# A nanobody against a bacterial plasmid stabilization protein

Target, a bacterial plasmid stabilization system protein: MITVIFHPWAEQELTDAINYYEQQKTGLGLEYLEAVEQVVNCLMYYPEIGAKVRGSIRRLVIPKFPYSLLYRVLEEEIRILAVAHHKRKPFYWSKRK

Starting nanobody: QVKLEESGGGLVQAGRSLRLSCAASEHFLNLFSLGWFRQAPGKERESVAVIYGATGYTSYADSVKGRFTISRDNAKKTLYLQMNSLKPEDTAVYYCAARRSSDSPYGSWGQGTQVTVSS

The predicted pose of the binder on its target:
């Protein structure tokens, strides 16, 4: 089982999205978080499931929500670079490490 | 069932700090979420703080935000609750609990550790 680490700006994006959905409807932020949790757990077992979209960076869509995880697979870890809304500027996360 | 064992409780003066520990029998990444709960005499058990297994996201009850911090050490299979600026109303038995999947309730519980905050 591989370790998952969030880039600080990805952590902030996750938090912002949870807060946004909770403001739209009580409990929706929790539904969003649990969807993200399931996707990240899937990555621990299947790190290469997302398609490469730029260099070594891979993308995996979060079901039912217009967000994707952008991540890199390293030897002993998966690094989540962004929790990206699909309408954000393409590749805005591309220089994150 | 994951086995959980709390420690670190005790008697402490208001305004002081205490750190609780919870040793687990499984790696935390195998669990959906872990949390600290508490029950004061004559009251229902309430959620205090939760950490999610894969994302590491944390959430807190409003009554403890800014004072309590949940954290974990995955290598030691240990969950922590740092309790700062303690108040008499924090007096309770504190429980560590684990939830194995998003479709299940918290089903694994420790035996509890008493925290008593004196004025």
């Amino acid at each position: 089982m591989i370790t998952v680490i969030f880039h600080p700006w990805a952590e902030q994006e996750l938090t912002d999205a949870i807060n946004y959905y909770e403001q739209q409807k009580t409990g929706l932020g929790l539904e969003y978080l649990e969807a993200v949790e399931q996707v990240v757990n899937c990555l621990m077992y299947y790190p290469e499931i997302g398609a490469k979209v730029r260099g070594s960076i891979r993308r995996l869509v979060i079901p039912k929500f217009p967000y994707s995880l952008l991540y890199r697979v390293l030897e002993e870890e998966i690094r989540i670079l962004a929790v990206a809304h699909h309408k954000r500027k393409p590749f805005y996360w591309s220089k994150r490490k | 069932q994951v086995k959980l064992e709390e420690s670190g409780g005790g008697l402490v003066q208001a305004g002081r700090s205490l750190r609780l520990s919870c040793a687990a029998s499984e790696h935390f990444l195998n669990l959906f979420s872990l949390g600290w709960f508490r029950q004061a005499p004559g009251k229902e058990r309430e959620s205090v703080a939760v950490i999610y297994g894969a994302t590491g996201y944390t959430s807190y009850a409003d009554s403890v935000k800014g004072r309590f911090t949940i954290s974990r050490d995955n290598a030691k299979k240990t969950l922590y609750l740092q309790m700062n600026s303690l108040k008499p109303e924090d007096t309770a038995v504190y429980y560590c609990a684990a939830r194995r999947s998003s479709d299940s309730p918290y089903g694994s519980w420790g035996q509890g550790t008493q925290v008593t905050v004196s004025s």

The site is mostly helical. One stretch of the target presents the acidic E34 and E37 among L33, V36, Q38, V40, N41 and M44. Nearby lie the helical L14, T15 and I18, F6 on a strand, and M1 at the chain's start. The nanobody, or binder, meets this surface with all three CDR loops.

Numbering runs sequentially along each chain, without an antibody scheme. All structures and binding effects here are predicted, and none is measured. Each mutant is built on and compared with the working design, the best one so far.

## The contacts around target L33 and E37

The first mutant combines F32Q and Y57F. Binder F32 rests against target E34 and E37, while binder Y57 covers target T15, I18 and L33. The mutant comes out far behind in the prediction and has no reliable placement. Losing the ring at 32 or the hydroxyl at 57 could be responsible.

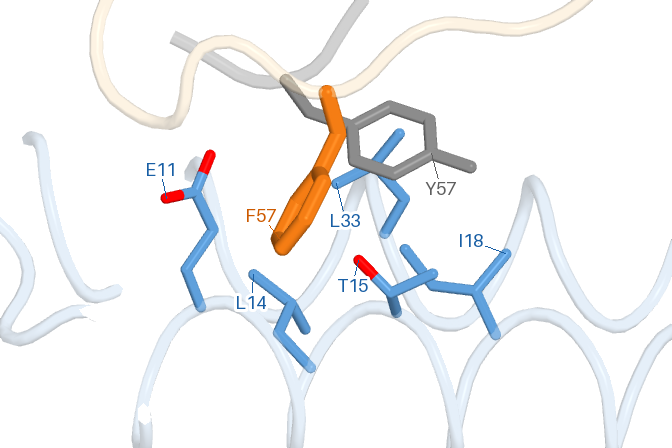
Y57F beside target T15, I18 and L33, with the old side chain gray, the new one orange and target residues blue. Dashes in these pictures mark polar contacts in a single prediction; some don't hold up in repeat predictions, and the text doesn't count them.

G53K and T55I both alter CDR2. Binder G53 only grazes target E37, while T55 touches target F6, L14 and E37 and hydrogen-bonds to E37 through backbone and side chain. The predicted effect is strongly negative, and the binding geometry becomes uncertain. Isoleucine lacks threonine's hydroxyl and lysine may crowd the loop, but their effects cannot be separated.

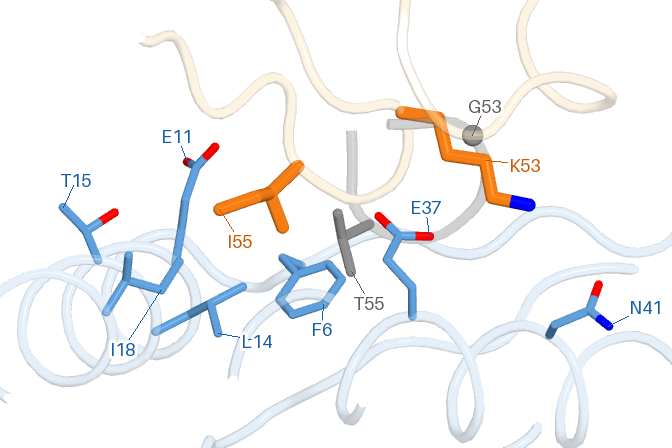
T55I and G53K near target F6, L14 and E37.

## The flanks at target M44 and Q38

L29F changes a CDR1 leucine that lightly brushes target M1, N41 and M44. This mutant is expected to be a stronger binder and becomes the working design. F29 lies against both methionines, whose flexible, nonpolar side chains probably welcome the fuller contact. Elsewhere, binder R99 loses its salt bridge to target E34, and binder S102 moves its hydrogen bond from target Q38 to E34.

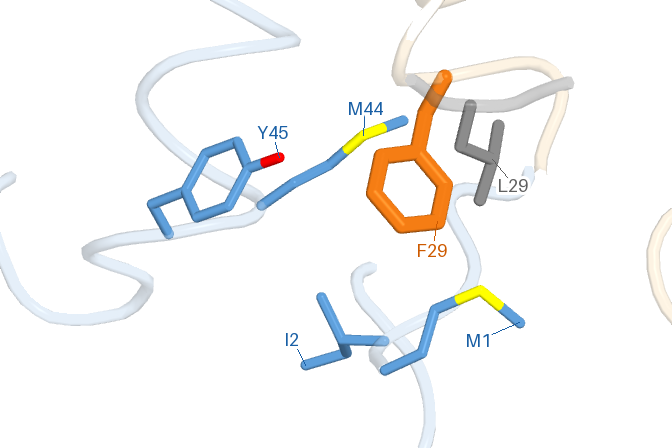
L29F beside target M1 and M44.

S102P replaces the CDR3 serine that now touches and hydrogen-bonds to target E34. The mutant comes out behind in the prediction. Proline makes only glancing contact with target E34 and Q38, so in this setting it seems to give up a polar bond for little return.

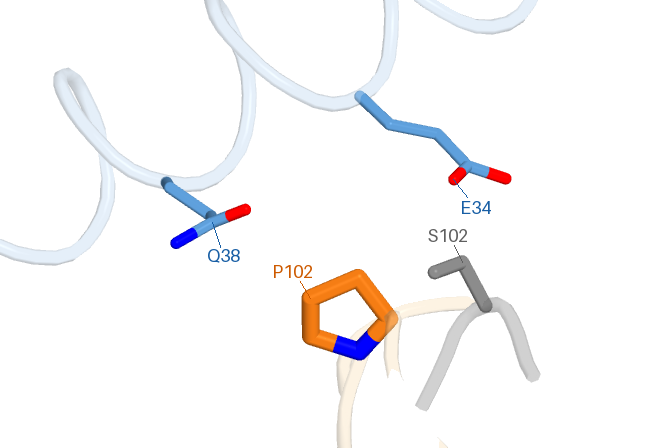
S102P near target E34 and Q38.

The next mutant pairs S102P with G53S, changing both the serine bonded to target E34 and the glycine at the edge of target E37. The predicted effect is strongly positive, and both edits enter the working design.

Binder S53 makes a backbone hydrogen bond to target E37, and P102 settles against target Q38. Binder Y52 gains a hydrogen bond to target E34, while T55 reaches target V40 and leaves L14, and Y57 leaves target T15. Since S102P alone is unfavorable, G53S makes the difference between these two mutants. Serine is less flexible than glycine and may hold CDR2 in a shape that fits the helix.

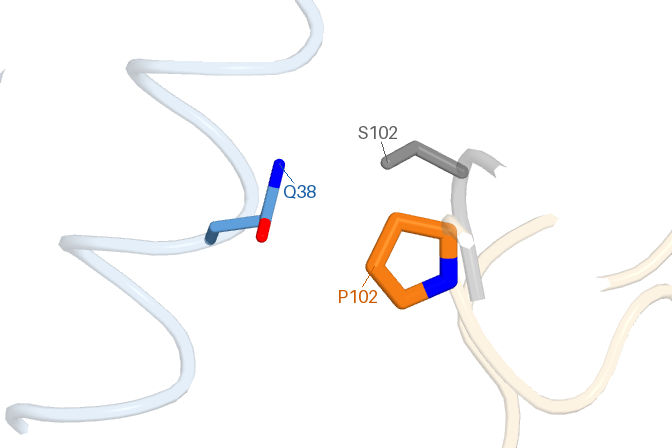
S102P beside target Q38, with the old binder laid onto the new pose.

F28L, F29L and N30R rewrite part of CDR1. Binder F29 touches target M1 and M44, whereas F28 and N30 have no lasting target contact. The mutant comes out ahead in the prediction, and all three edits are carried forward. The restored L29 now reaches both methionines, so a ring is not required there. L28 and R30 make no steady contact either, which leaves the gain unexplained.

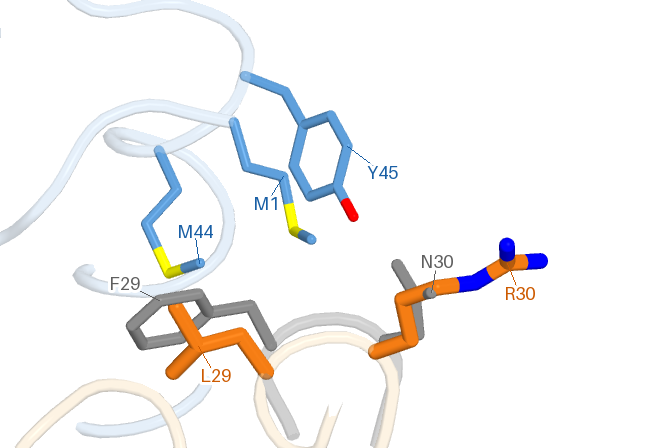
F29L and N30R near target M1, M44 and Y45.

## The helix face from target E34 to M44

S53F puts an aromatic ring in place of the binder serine whose backbone bonds to target E37. The mutant is expected to be a much weaker binder. F53 scarcely reaches E37, binder Y52 loses target E34, and binder L29 loses target M44. The bulk probably shifts the loop and unsettles its neighbors.

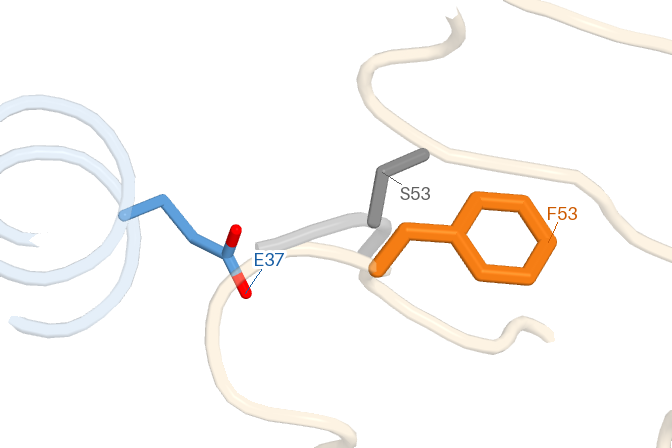
S53F next to target E37.

F32W and Y52R change two binder aromatics. F32 lies on target E34 and E37, and Y52 touches target L33, E34 and E37 while hydrogen-bonding to E34. The predicted effect is strongly negative, with no dependable docking arrangement. Arginine complements the acids in charge but may replace tyrosine's flat surface poorly, and tryptophan may be too large.

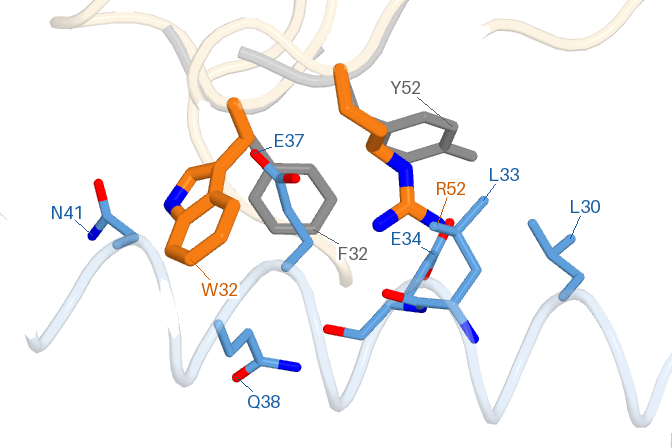
F32W and Y52R near target L33, E34 and E37, with the mutant laid onto the earlier design's pose.

A54H enlarges a binder alanine that touches target V40 and N41 and bonds to target E37 through its backbone. The mutant falls far behind in the prediction. H54 keeps that bond, adds contact with target E37 and M44, and hydrogen-bonds to N41. However, binder T55 loses target V36 and V40, suggesting that the ring's new contacts cost its neighbor a close fit.

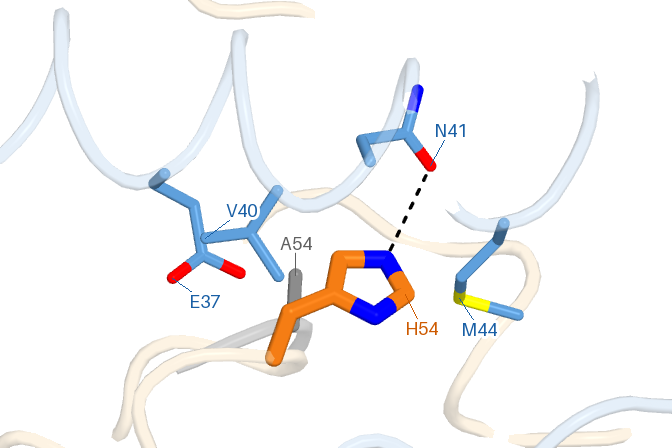
A54H among target E37, V40, N41 and M44.

S53G returns the binder serine, with its backbone bond to target E37, to glycine. The predicted effect is large and negative. G53 keeps the bond, so the contacts do not explain the drop. The result does fit the idea that serine steadies the loop.

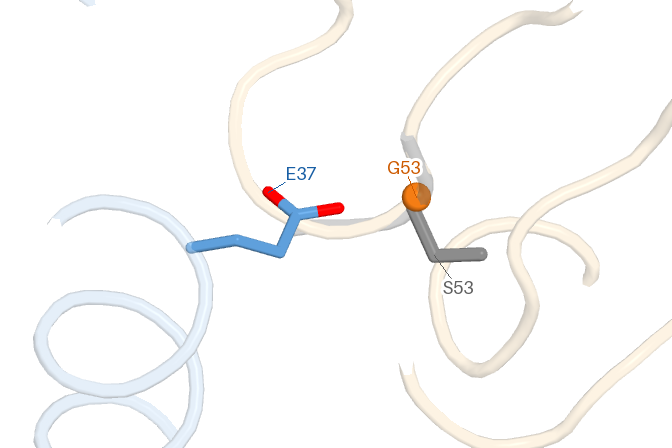
S53G next to target E37.

A54F places a nonpolar ring where binder A54 meets target V40 and N41 and bonds to E37. This mutant is expected to be a far weaker binder. F54 keeps the backbone bond and spreads onto target E37 and M44, but binder L29 loses M44 and binder Y52 loses target E34. Both rings tried here gain contacts while neighbors lose theirs, which points to a lack of room.

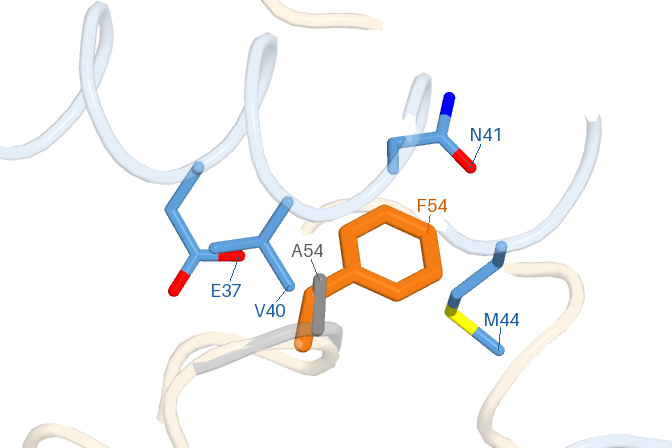
A54F among target E37, V40, N41 and M44.

L29D and F32L change the CDR1 residues resting on target M1 and M44 and on target E34 and E37, respectively. The mutant comes out well behind in the prediction. D29 only skims target M1 and N41, and L32 retains just E37. Binder Y52 and S53 also lose their hydrogen bonds to the glutamates. A charge probably suits the methionines poorly, and leucine covers less than phenylalanine, though neither edit is tested alone.

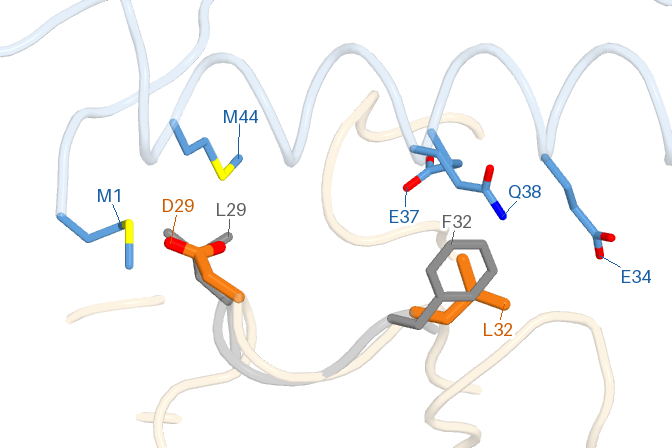
L29D and F32L near target M1, E34, E37 and M44.

## CDR2 and its neighbors

T55H replaces the binder threonine that nestles among target F6, V36, E37 and V40 and bonds to E37 through backbone and side chain. The predicted effect is strongly negative, and no trustworthy complex emerges. Threonine offers a methyl to the nonpolar residues and a hydroxyl to the acid, a compact arrangement that histidine probably cannot match.

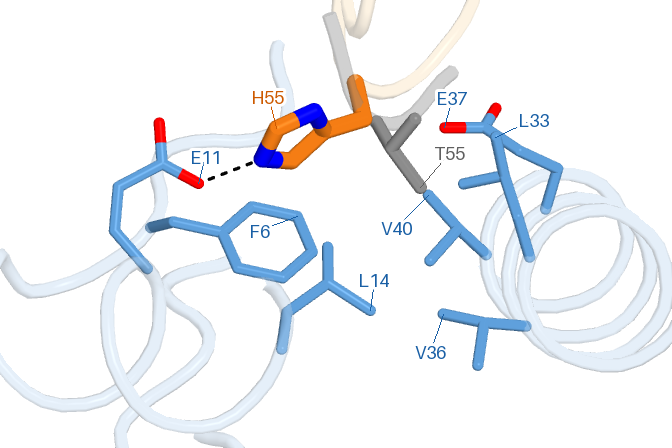
T55H among target F6, V36, E37 and V40.

Another mutant carries L29T, Y52H and A54K. Binder L29 contacts the target methionines, Y52 spans target L33, E34 and E37, and A54 sits by target E37, V40 and N41. It is expected to be a much weaker binder, and its position on the target is unclear. Smaller residues at 29 and 52 may lose coverage, while lysine may overfill position 54.

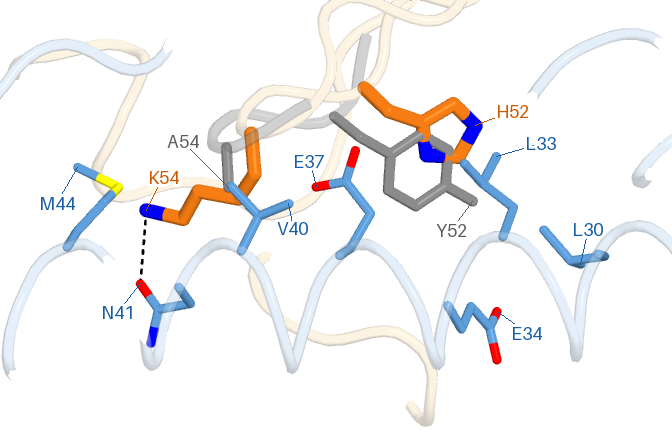
A54K and Y52H near target L33, E34, E37, V40 and N41.

Y52N, S53K and T55Y together alter binder residues that hydrogen-bond to target E34, in the case of Y52, and to E37, in the case of the other two. The mutant lands far behind in the prediction, without a well-defined binding mode. Removing a ring at 52 while adding bulk at 53 and 55 plausibly spoils the loop's fit, but no single edit can be blamed.

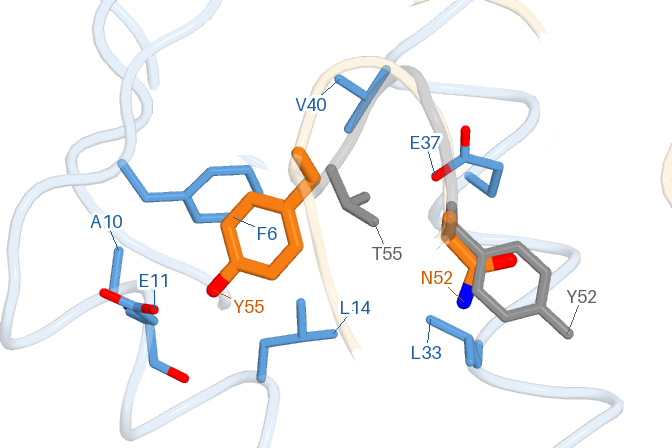
T55Y and Y52N near target F6, L33, E37 and V40, with the mutant laid onto the earlier design's pose.

Y52E, S53A and Y57L change the binder tyrosine bonded to target E34, the serine bonded to target E37, and the tyrosine covering target I18 and L33. The predicted effect is strongly negative, and the placement is unreliable. E52 would bring a negative charge close to two glutamates, although losing the serine hydroxyl or the ring at 57 may also matter.

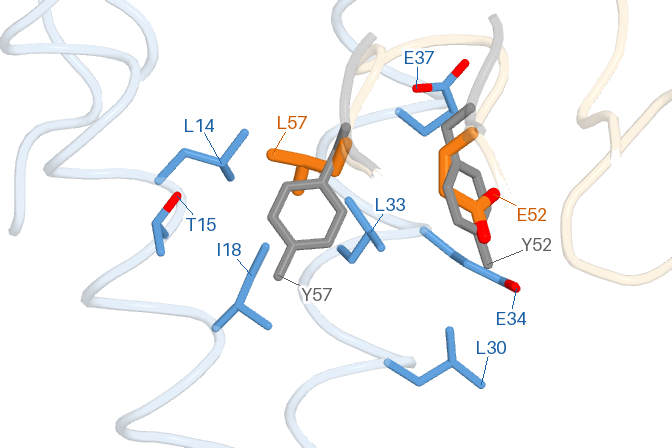
Y52E and Y57L near target I18, L33, E34 and E37, with the mutant laid onto the earlier design's pose.

S53W and R99H replace the binder serine bonded to target E37 and the CDR3 arginine, which by now again forms a salt bridge with target E34. The mutant is expected to be a far weaker binder and finds no convincing position. Tryptophan may crowd the loop as phenylalanine seems to, and the shorter, mostly neutral histidine is unlikely to keep the salt bridge.

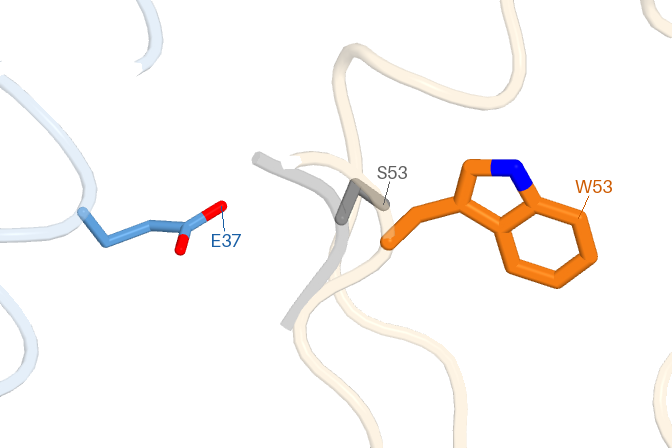
S53W next to target E37, with the mutant laid onto the earlier design's pose.

## What the site asks of a binder

The best design carries F28L, N30R, G53S and S102P. It comes out far ahead of the starting nanobody in the prediction, and its interface is modelled with confidence.

Final nanobody: QVKLEESGGGLVQAGRSLRLSCAASEHLLRLFSLGWFRQAPGKERESVAVIYSATGYTSYADSVKGRFTISRDNAKKTLYLQMNSLKPEDTAVYYCAARRSPDSPYGSWGQGTQVTVSS

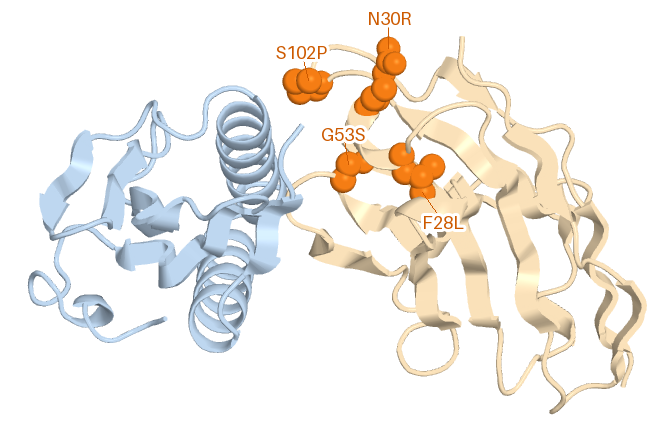
The whole final complex, with the target pale blue, the binder pale orange and side chains that differ from the start as orange spheres.

The predictions favor a compact CDR2 centered on target E37: serine at binder position 53, alanine at 54 and threonine at 55. Their backbones bond to the glutamate, and T55 adds a side-chain bond while fitting against target F6, V36 and V40. Target E34 is met by the hydroxyl of binder Y52 and the charge of R99.

Around this core, the favored design keeps binder F32 over the glutamates and Y57 over target I18 and L33, although these two, like Y52 and R99, are changed only in combinations. Position 29 suits a nonpolar side chain, leucine or phenylalanine, against target M1 and M44. Proline at 102 rests on target Q38 but appears in a favored design only alongside S53.

The predictions argue against glycine at 53, against rings at 53 through 55 and, less directly, against acids at 29 or 52. On this helix, a larger side chain can make more contacts of its own and still lower predicted binding.